The target is a DUF2750 domain-containing protein from Exiguobacterium, possibly a single domain of it, and the binder is a 112-residue nanobody. All structures and outcomes here come from computation, not measurement.

Target sequence: MFGLSAETDNGWAYAPSIIETTDVLLFFSTPEGALACKAEEWEDYHLIELPLDLFVAGWLPNMADDGLLCGLDWSSDLKGMEYDPETVLETIEEAN

Starting design: EVQLVESGGGLVQAGGSLRLSCVASGITSSLDQIAWYRQPPGNERDWVATIFGGRRLYADSVKGRFTVSRDNAKNTLYLQMNSLEPEDTATYYCWDYTTDIWGQGTLVTVSS

Numbering runs sequentially along each chain, not by an antibody scheme. The binder starts against a helical stretch of the target, with framework W47 lying on target L54, A57 and G58. In CDR2, F52, R55 and L57 gather around target W59, R55 forms a salt bridge with target D66, and the Y58 backbone hydrogen bonds to target N62. Target D65 pairs with the binder's K63 but also lies near the like-charged D60. From CDR3, Y97 rests on target P51 and L54.

## Step 1: L31->A

The binder's L31, in CDR1, has no steady contact with the target. Trimming it to alanine is computed to be unfavorable, and the variant has no reliable pose. Contacts do not explain this; the larger side chain may support the loop.

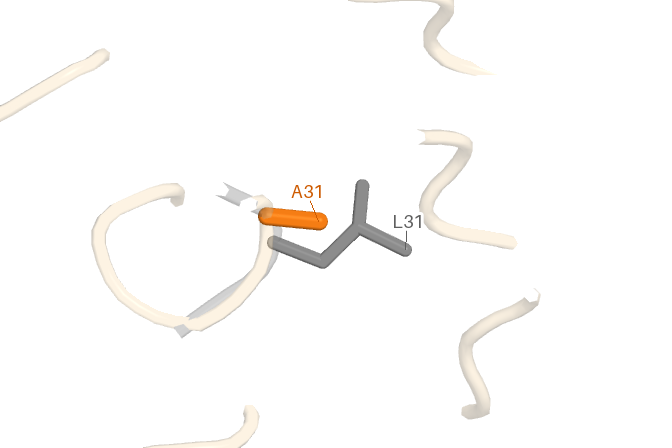
L31->A, with no target residue near enough to draw; close-ups show the old side chain in gray, the new in orange and target residues in blue. Throughout, dashed lines are the polar contacts of just the one model drawn; the text counts only contacts that most of the models share.

## Step 2: L57->T and Y97->L

The binder's L57 touches target W59 and N62, while Y97 touches target P51 and L54. The double mutant is expected to be a weaker binder and cannot be placed with confidence. Both side chains shrink, which may cost nonpolar contact, but their effects cannot be separated.

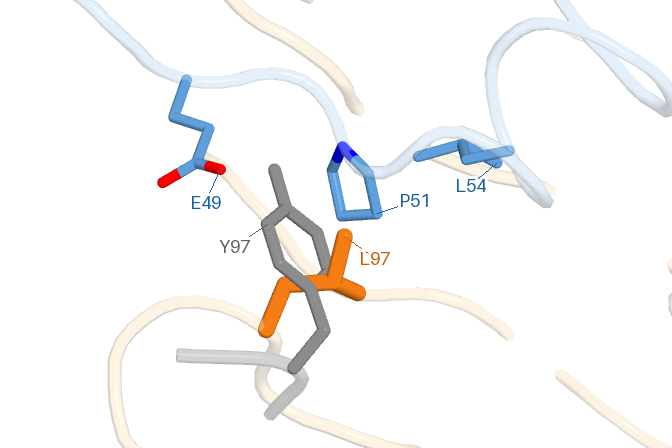
Y97->L, laid onto the earlier pose, with target E49, P51 and L54.

## Step 3: F52->Y

This adds a hydroxyl to a CDR2 ring that sits against target W12, I48 and W59. The predicted effect is neutral, so the starting design remains the working design. The pose is uncertain, leaving it unclear where the hydroxyl goes.

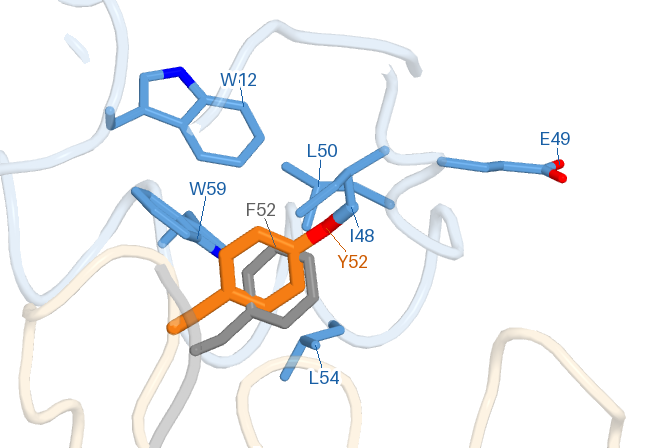
F52->Y beside target W12, I48, E49, L50, L54 and W59.

## Step 4: Y58->H

The binder's Y58 hydrogen bonds to target N62 through its backbone. Histidine is about equal by the score and is not kept. The bond persists, as expected for one that needs no particular side chain. In CDR1, S30 gains contact with target E7 and D32 bonds to target S5, without a net benefit.

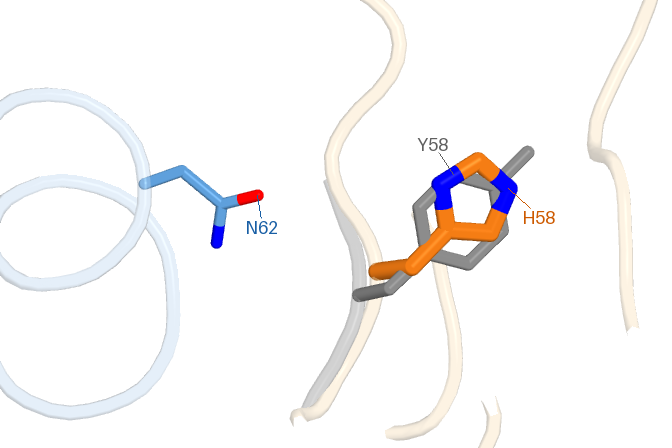
Y58->H next to target N62.

## Step 5: F52->E and L57->P

The binder's F52 lies against target W12, I48 and W59, and L57 against W59 and N62. Together the mutations are computed to be unfavorable, and no dependable pose emerges. A charge among hydrophobic residues could be responsible, as could proline's constraint on the backbone.

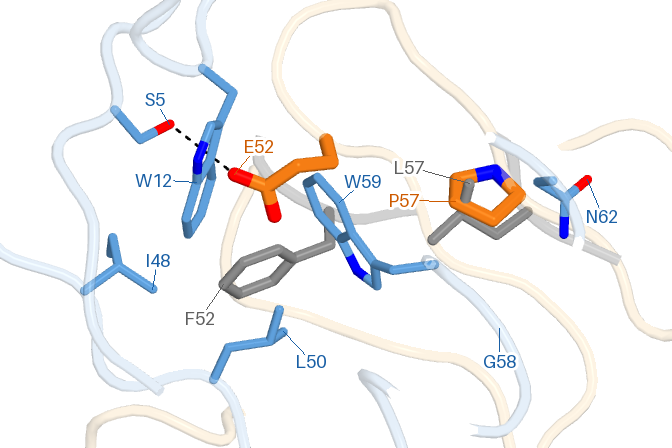
F52->E and L57->P with target S5, W12, I48, L50, G58, W59 and N62.

## Step 6: F52->G and G53->L

This step removes the ring that meets target W12, I48 and W59, and enlarges the neighboring glycine, which only grazes target T8, D9 and G11. The variant is inferior by the score, with an unresolved pose. Lost packing, new crowding or both may be the cause.

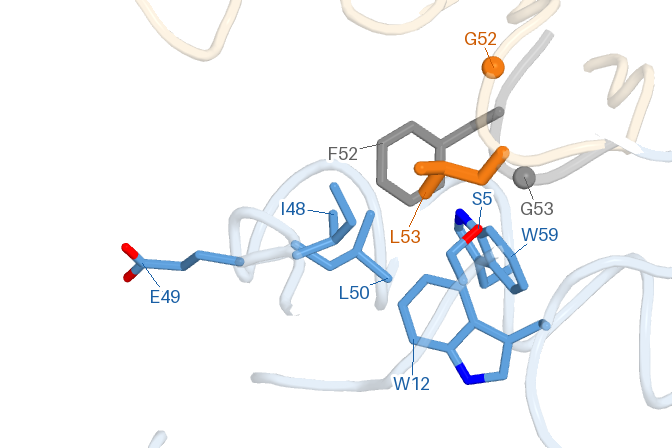
F52->G and G53->L with target S5, W12, I48, E49, L50 and W59.

## Step 7: L57->V

The binder's L57, on target W59 and N62, now changes alone. The predicted effect is negative, and the model finds no convincing placement. Valine is still hydrophobic, but it is shorter and branches next to the backbone, so it probably fits this surface less well.

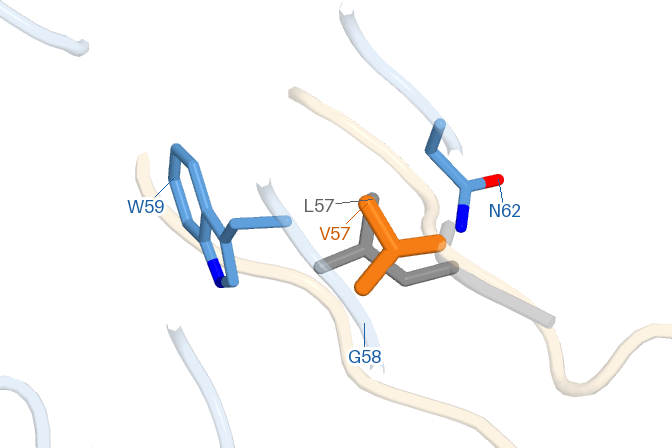
L57->V near target G58, W59 and N62.

## Step 8: G54->L

G54 in CDR2 lightly brushes T8 and D9 in a target loop. With leucine here, the design is expected to bind about as well as before, and the mutation is set aside. The pose is too uncertain to assign new contacts.

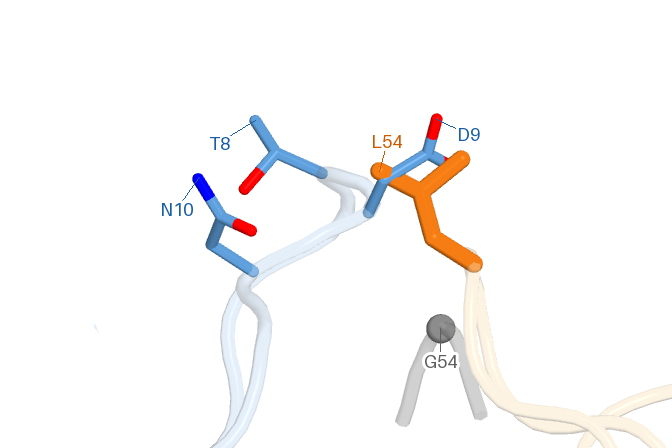
G54->L, laid onto the earlier pose, with target T8, D9 and N10.

## Step 9: G54->I

Isoleucine replaces the same glycine at the edge of target T8 and D9. This is computed to be neutral, again without a trustworthy pose, and glycine stays. Hydrophobic bulk may have little to gain beside these polar residues.

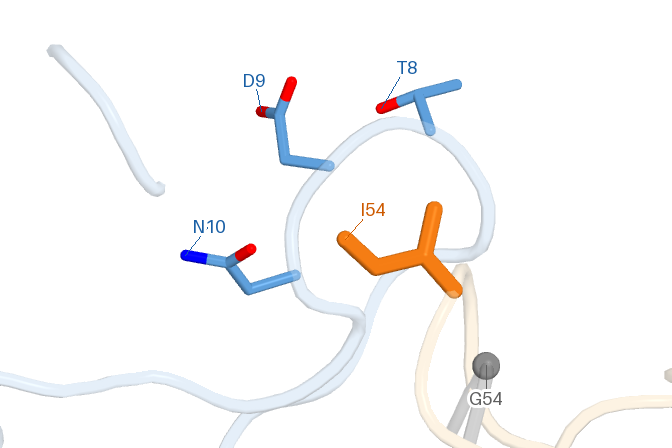
G54->I beside target T8, D9 and N10.

## Step 10: G53->L and R55->M

The binder's G53 skims target T8, D9 and G11, while R55 leans on target W59 and pairs with D66. A weaker binder is expected from this combination, which has no settled pose. Methionine cannot form the salt bridge and leucine may crowd the target loop, but neither is tested alone here.

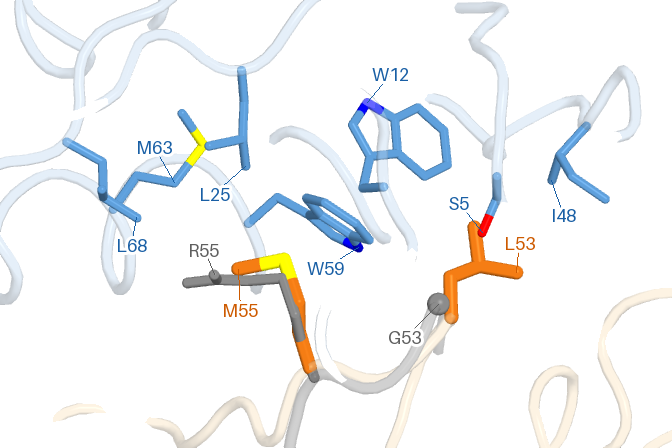
G53->L and R55->M with target S5, W12, L25, I48, W59, M63 and L68.

## Step 11: Y97->F

This removes the hydroxyl from the CDR3 ring resting on target P51 and L54. The variant is superior by the score and becomes the working design. F97 keeps those contacts and also reaches target I48 and L50, suggesting that a wholly nonpolar ring settles more easily into this hydrophobic patch. Elsewhere, the binder's S30 meets target E7, D32 hydrogen bonds to target S5, and L57 extends to target G58.

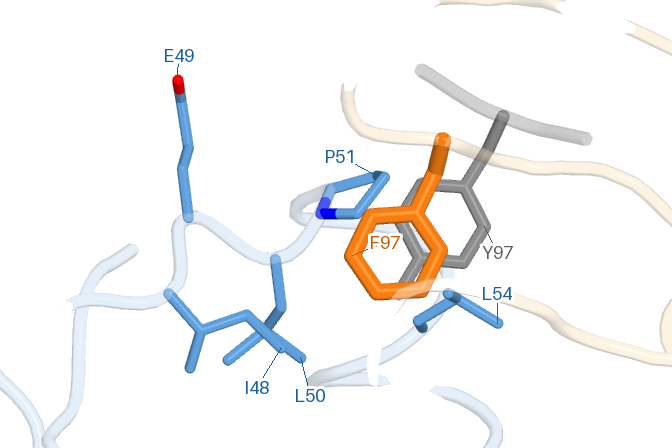
Y97->F with target I48, E49, L50, P51 and L54.

## Step 12: G53->L

In the working design, the backbone of the binder's G53 hydrogen bonds to target S5 and to the backbone of G11. The predicted effect of leucine is strongly negative, and no credible pose remains. Such a close backbone approach probably leaves no room for a side chain, which may also have contributed in steps 6 and 10.

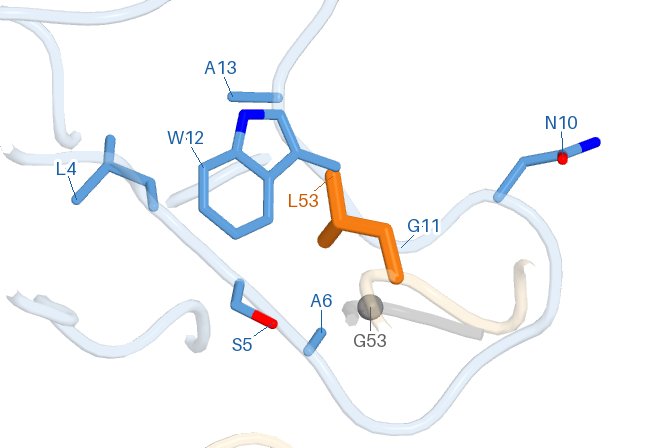
G53->L, laid onto the earlier pose, with target L4, S5, A6, N10, G11, W12 and A13.

## Step 13: R55->E

The binder's R55 now lies against target L25 and W59. Reversing its charge is computed to be highly unfavorable and leaves the pose undetermined. The target is acidic, with D66 nearby, so glutamate is plausibly repelled and also suits these nonpolar neighbors poorly.

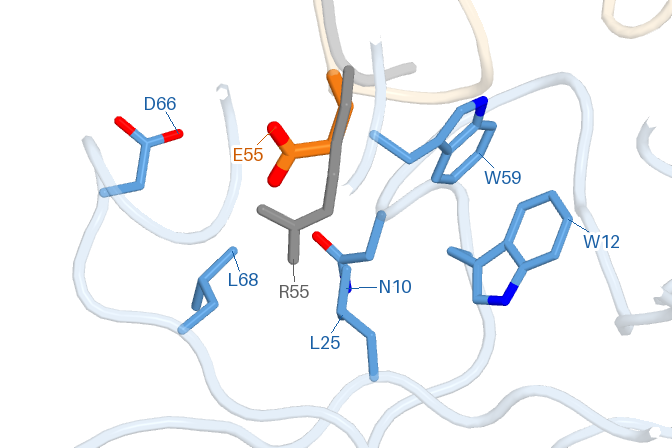
R55->E with target N10, W12, L25, W59, D66 and L68.

## Step 14: F52->L and R55->H

The binder's F52 contacts target W12, I48, L50, L54 and W59, and R55 contacts L25 and W59. The double mutant is expected to be a stronger binder, and both mutations join F97 in the working design. L52 retains target W12, L50 and W59, while H55 retains W59. Framework Y37 gains a hydrogen bond to target D53, and the binder's L57 loses target G58. The smaller side chains may let the binder seat differently, though neither can be credited separately.

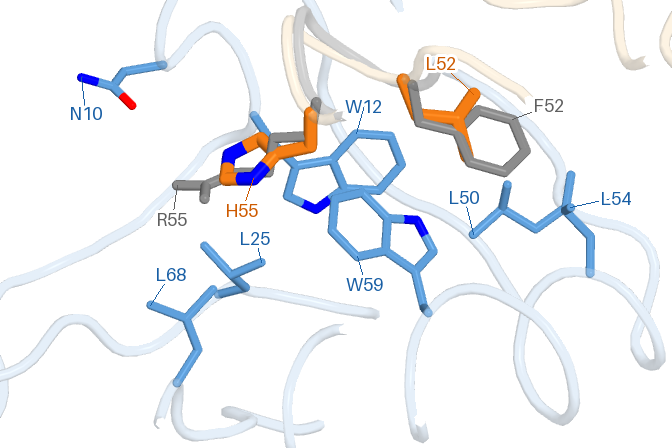
F52->L and R55->H with target N10, W12, L25, L50, L54, W59 and L68.

## Step 15: S29->G

S29 in CDR1 makes only glancing contact with target E7. The score is essentially unchanged, so serine stays. G29 has no consistent target contact, which suggests that the serine side chain contributes little.

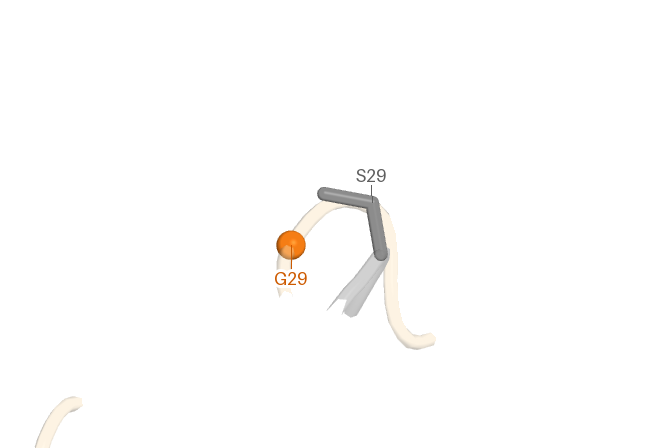
S29->G, with no target residue close enough to be drawn.

## Step 16: L52->V and G53->W

The binder's L52 sits against target W12, L50 and W59, and the G53 backbone bonds to target S5 and G11. This pair is far inferior by the score and yields no reliable pose. Given step 12, tryptophan in place of glycine is the likelier cause, although valine may also lose packing.

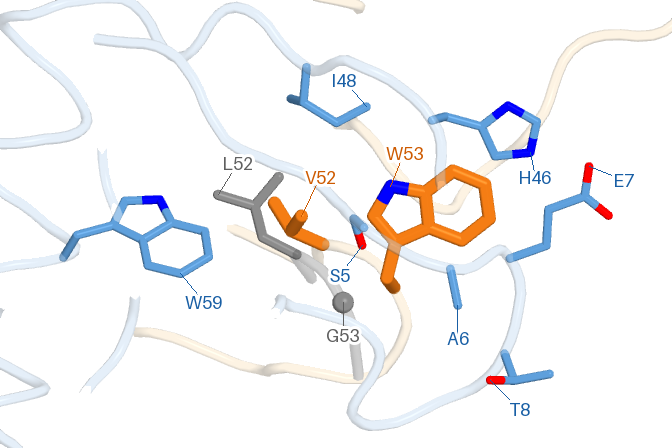
L52->V and G53->W with target S5, A6, E7, T8, H46, I48 and W59.

## Step 17: L31->M

In the working design, the binder's L31 makes a backbone hydrogen bond to target E7. Methionine is computed to be favorable and is carried forward. The bond remains and the binder's S30 gains contact with target H46, while framework R70 and N72 lose their contacts with target E7. These shifts do not clearly explain the gain. Together with step 1, they suggest that a long nonpolar side chain helps position CDR1.

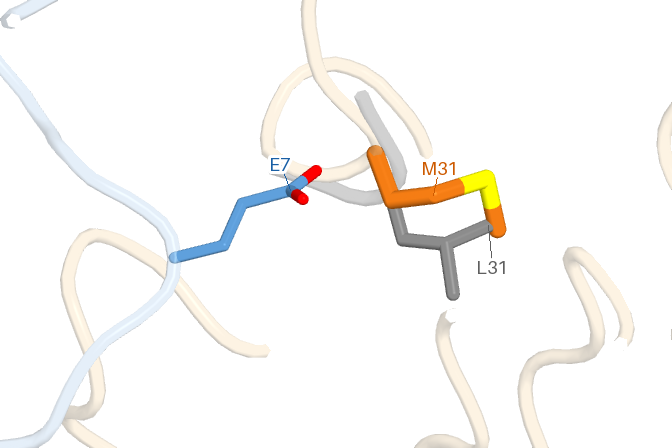
L31->M beside target E7.

## Step 18: L57->M

Methionine replaces the CDR2 leucine on target W59 and N62. The predicted effect is negative, so leucine stays. M57 touches the same residues, but the binder's Y37 loses its hydrogen bond to target D53. As with valine, hydrophobicity alone seems insufficient, and leucine's shape may matter for seating the binder.

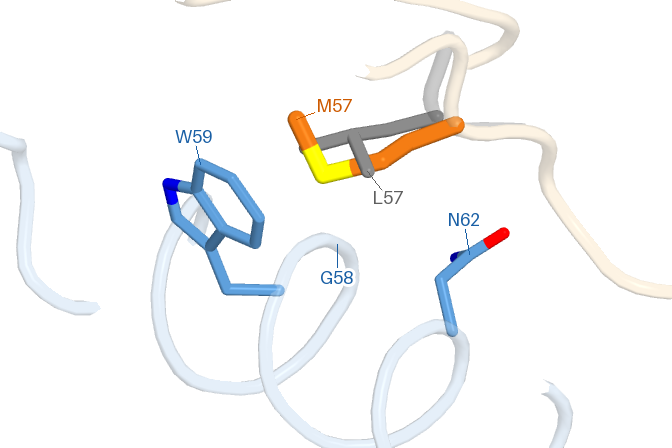
L57->M with target G58, W59 and N62.

## Step 19: G53->R

The binder's G53 now bonds backbone to backbone with target G11 and W12. The arginine variant is expected to be a much weaker binder, and its placement is uncertain. Although a positive charge might seem to suit an acidic target, its bulk probably prevents the backbones from meeting.

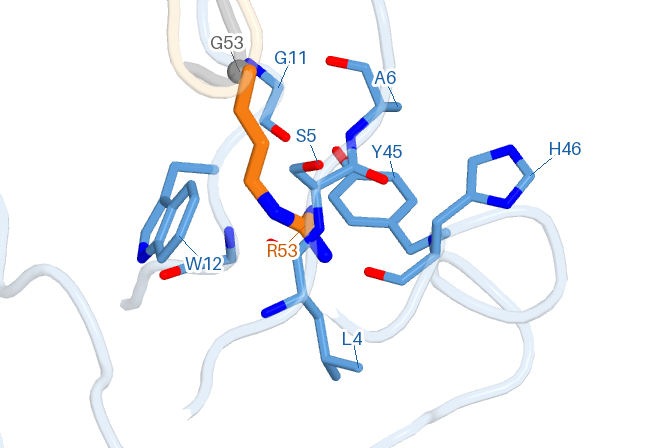
G53->R, laid onto the earlier pose, with target L4, S5, A6, G11, W12, A13, Y45 and H46.

## The final design

The best design is the one from step 17, carrying L31->M, F52->L, R55->H and Y97->F. It is far superior to the start by the score, and its predicted interface is moderately confident.

Final sequence: EVQLVESGGGLVQAGGSLRLSCVASGITSSMDQIAWYRQPPGNERDWVATILGGHRLYADSVKGRFTVSRDNAKNTLYLQMNSLEPEDTATYYCWDFTTDIWGQGTLVTVSS

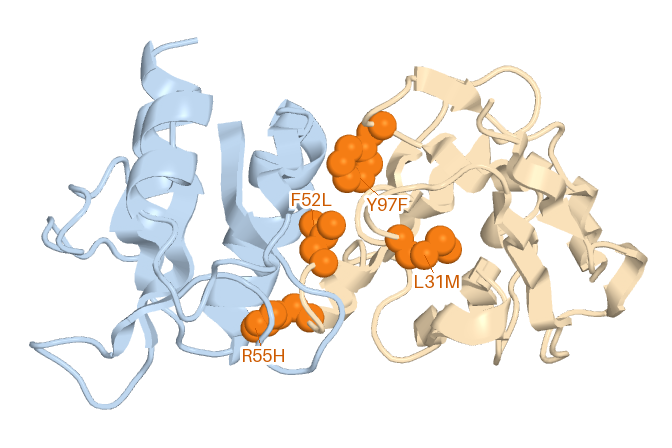
The final complex, with the target in pale blue, the binder in pale orange and side chains that differ from the start as orange spheres.

## What this target wants

The predictions favor hydrophobic coverage of the target's helical face and its neighboring residues. Phenylalanine at binder position 97 suits target I48, P51 and L54, flanked by W95 on target P51 and W47 on target L54, A57 and G58. Around target W59, they favor leucine at binder position 57 and the combination of L52 and H55, with L52 also reaching target W12.

They also favor close backbone contact with the target's loop. The binder's G53 pairs with target G11 and W12, and every variant replacing it fares worse. The binder's G54 pairs with target T8, though larger residues there are neutral in the starting design. In CDR1, methionine is preferred at position 31, whose backbone bonds to target E7.

Polar contacts complete the modelled interface: binder S29 with target H46, D32 with target S5, Y37 with target D53, Y58 with target N62, and K63 with target N62 and D65. The like-charge pairing of binder D60 and target D65 remains untested.

On the binder, the predictions argue against a bulky side chain at 53, a negative charge at 55, alanine at 31, and valine or methionine in place of L57.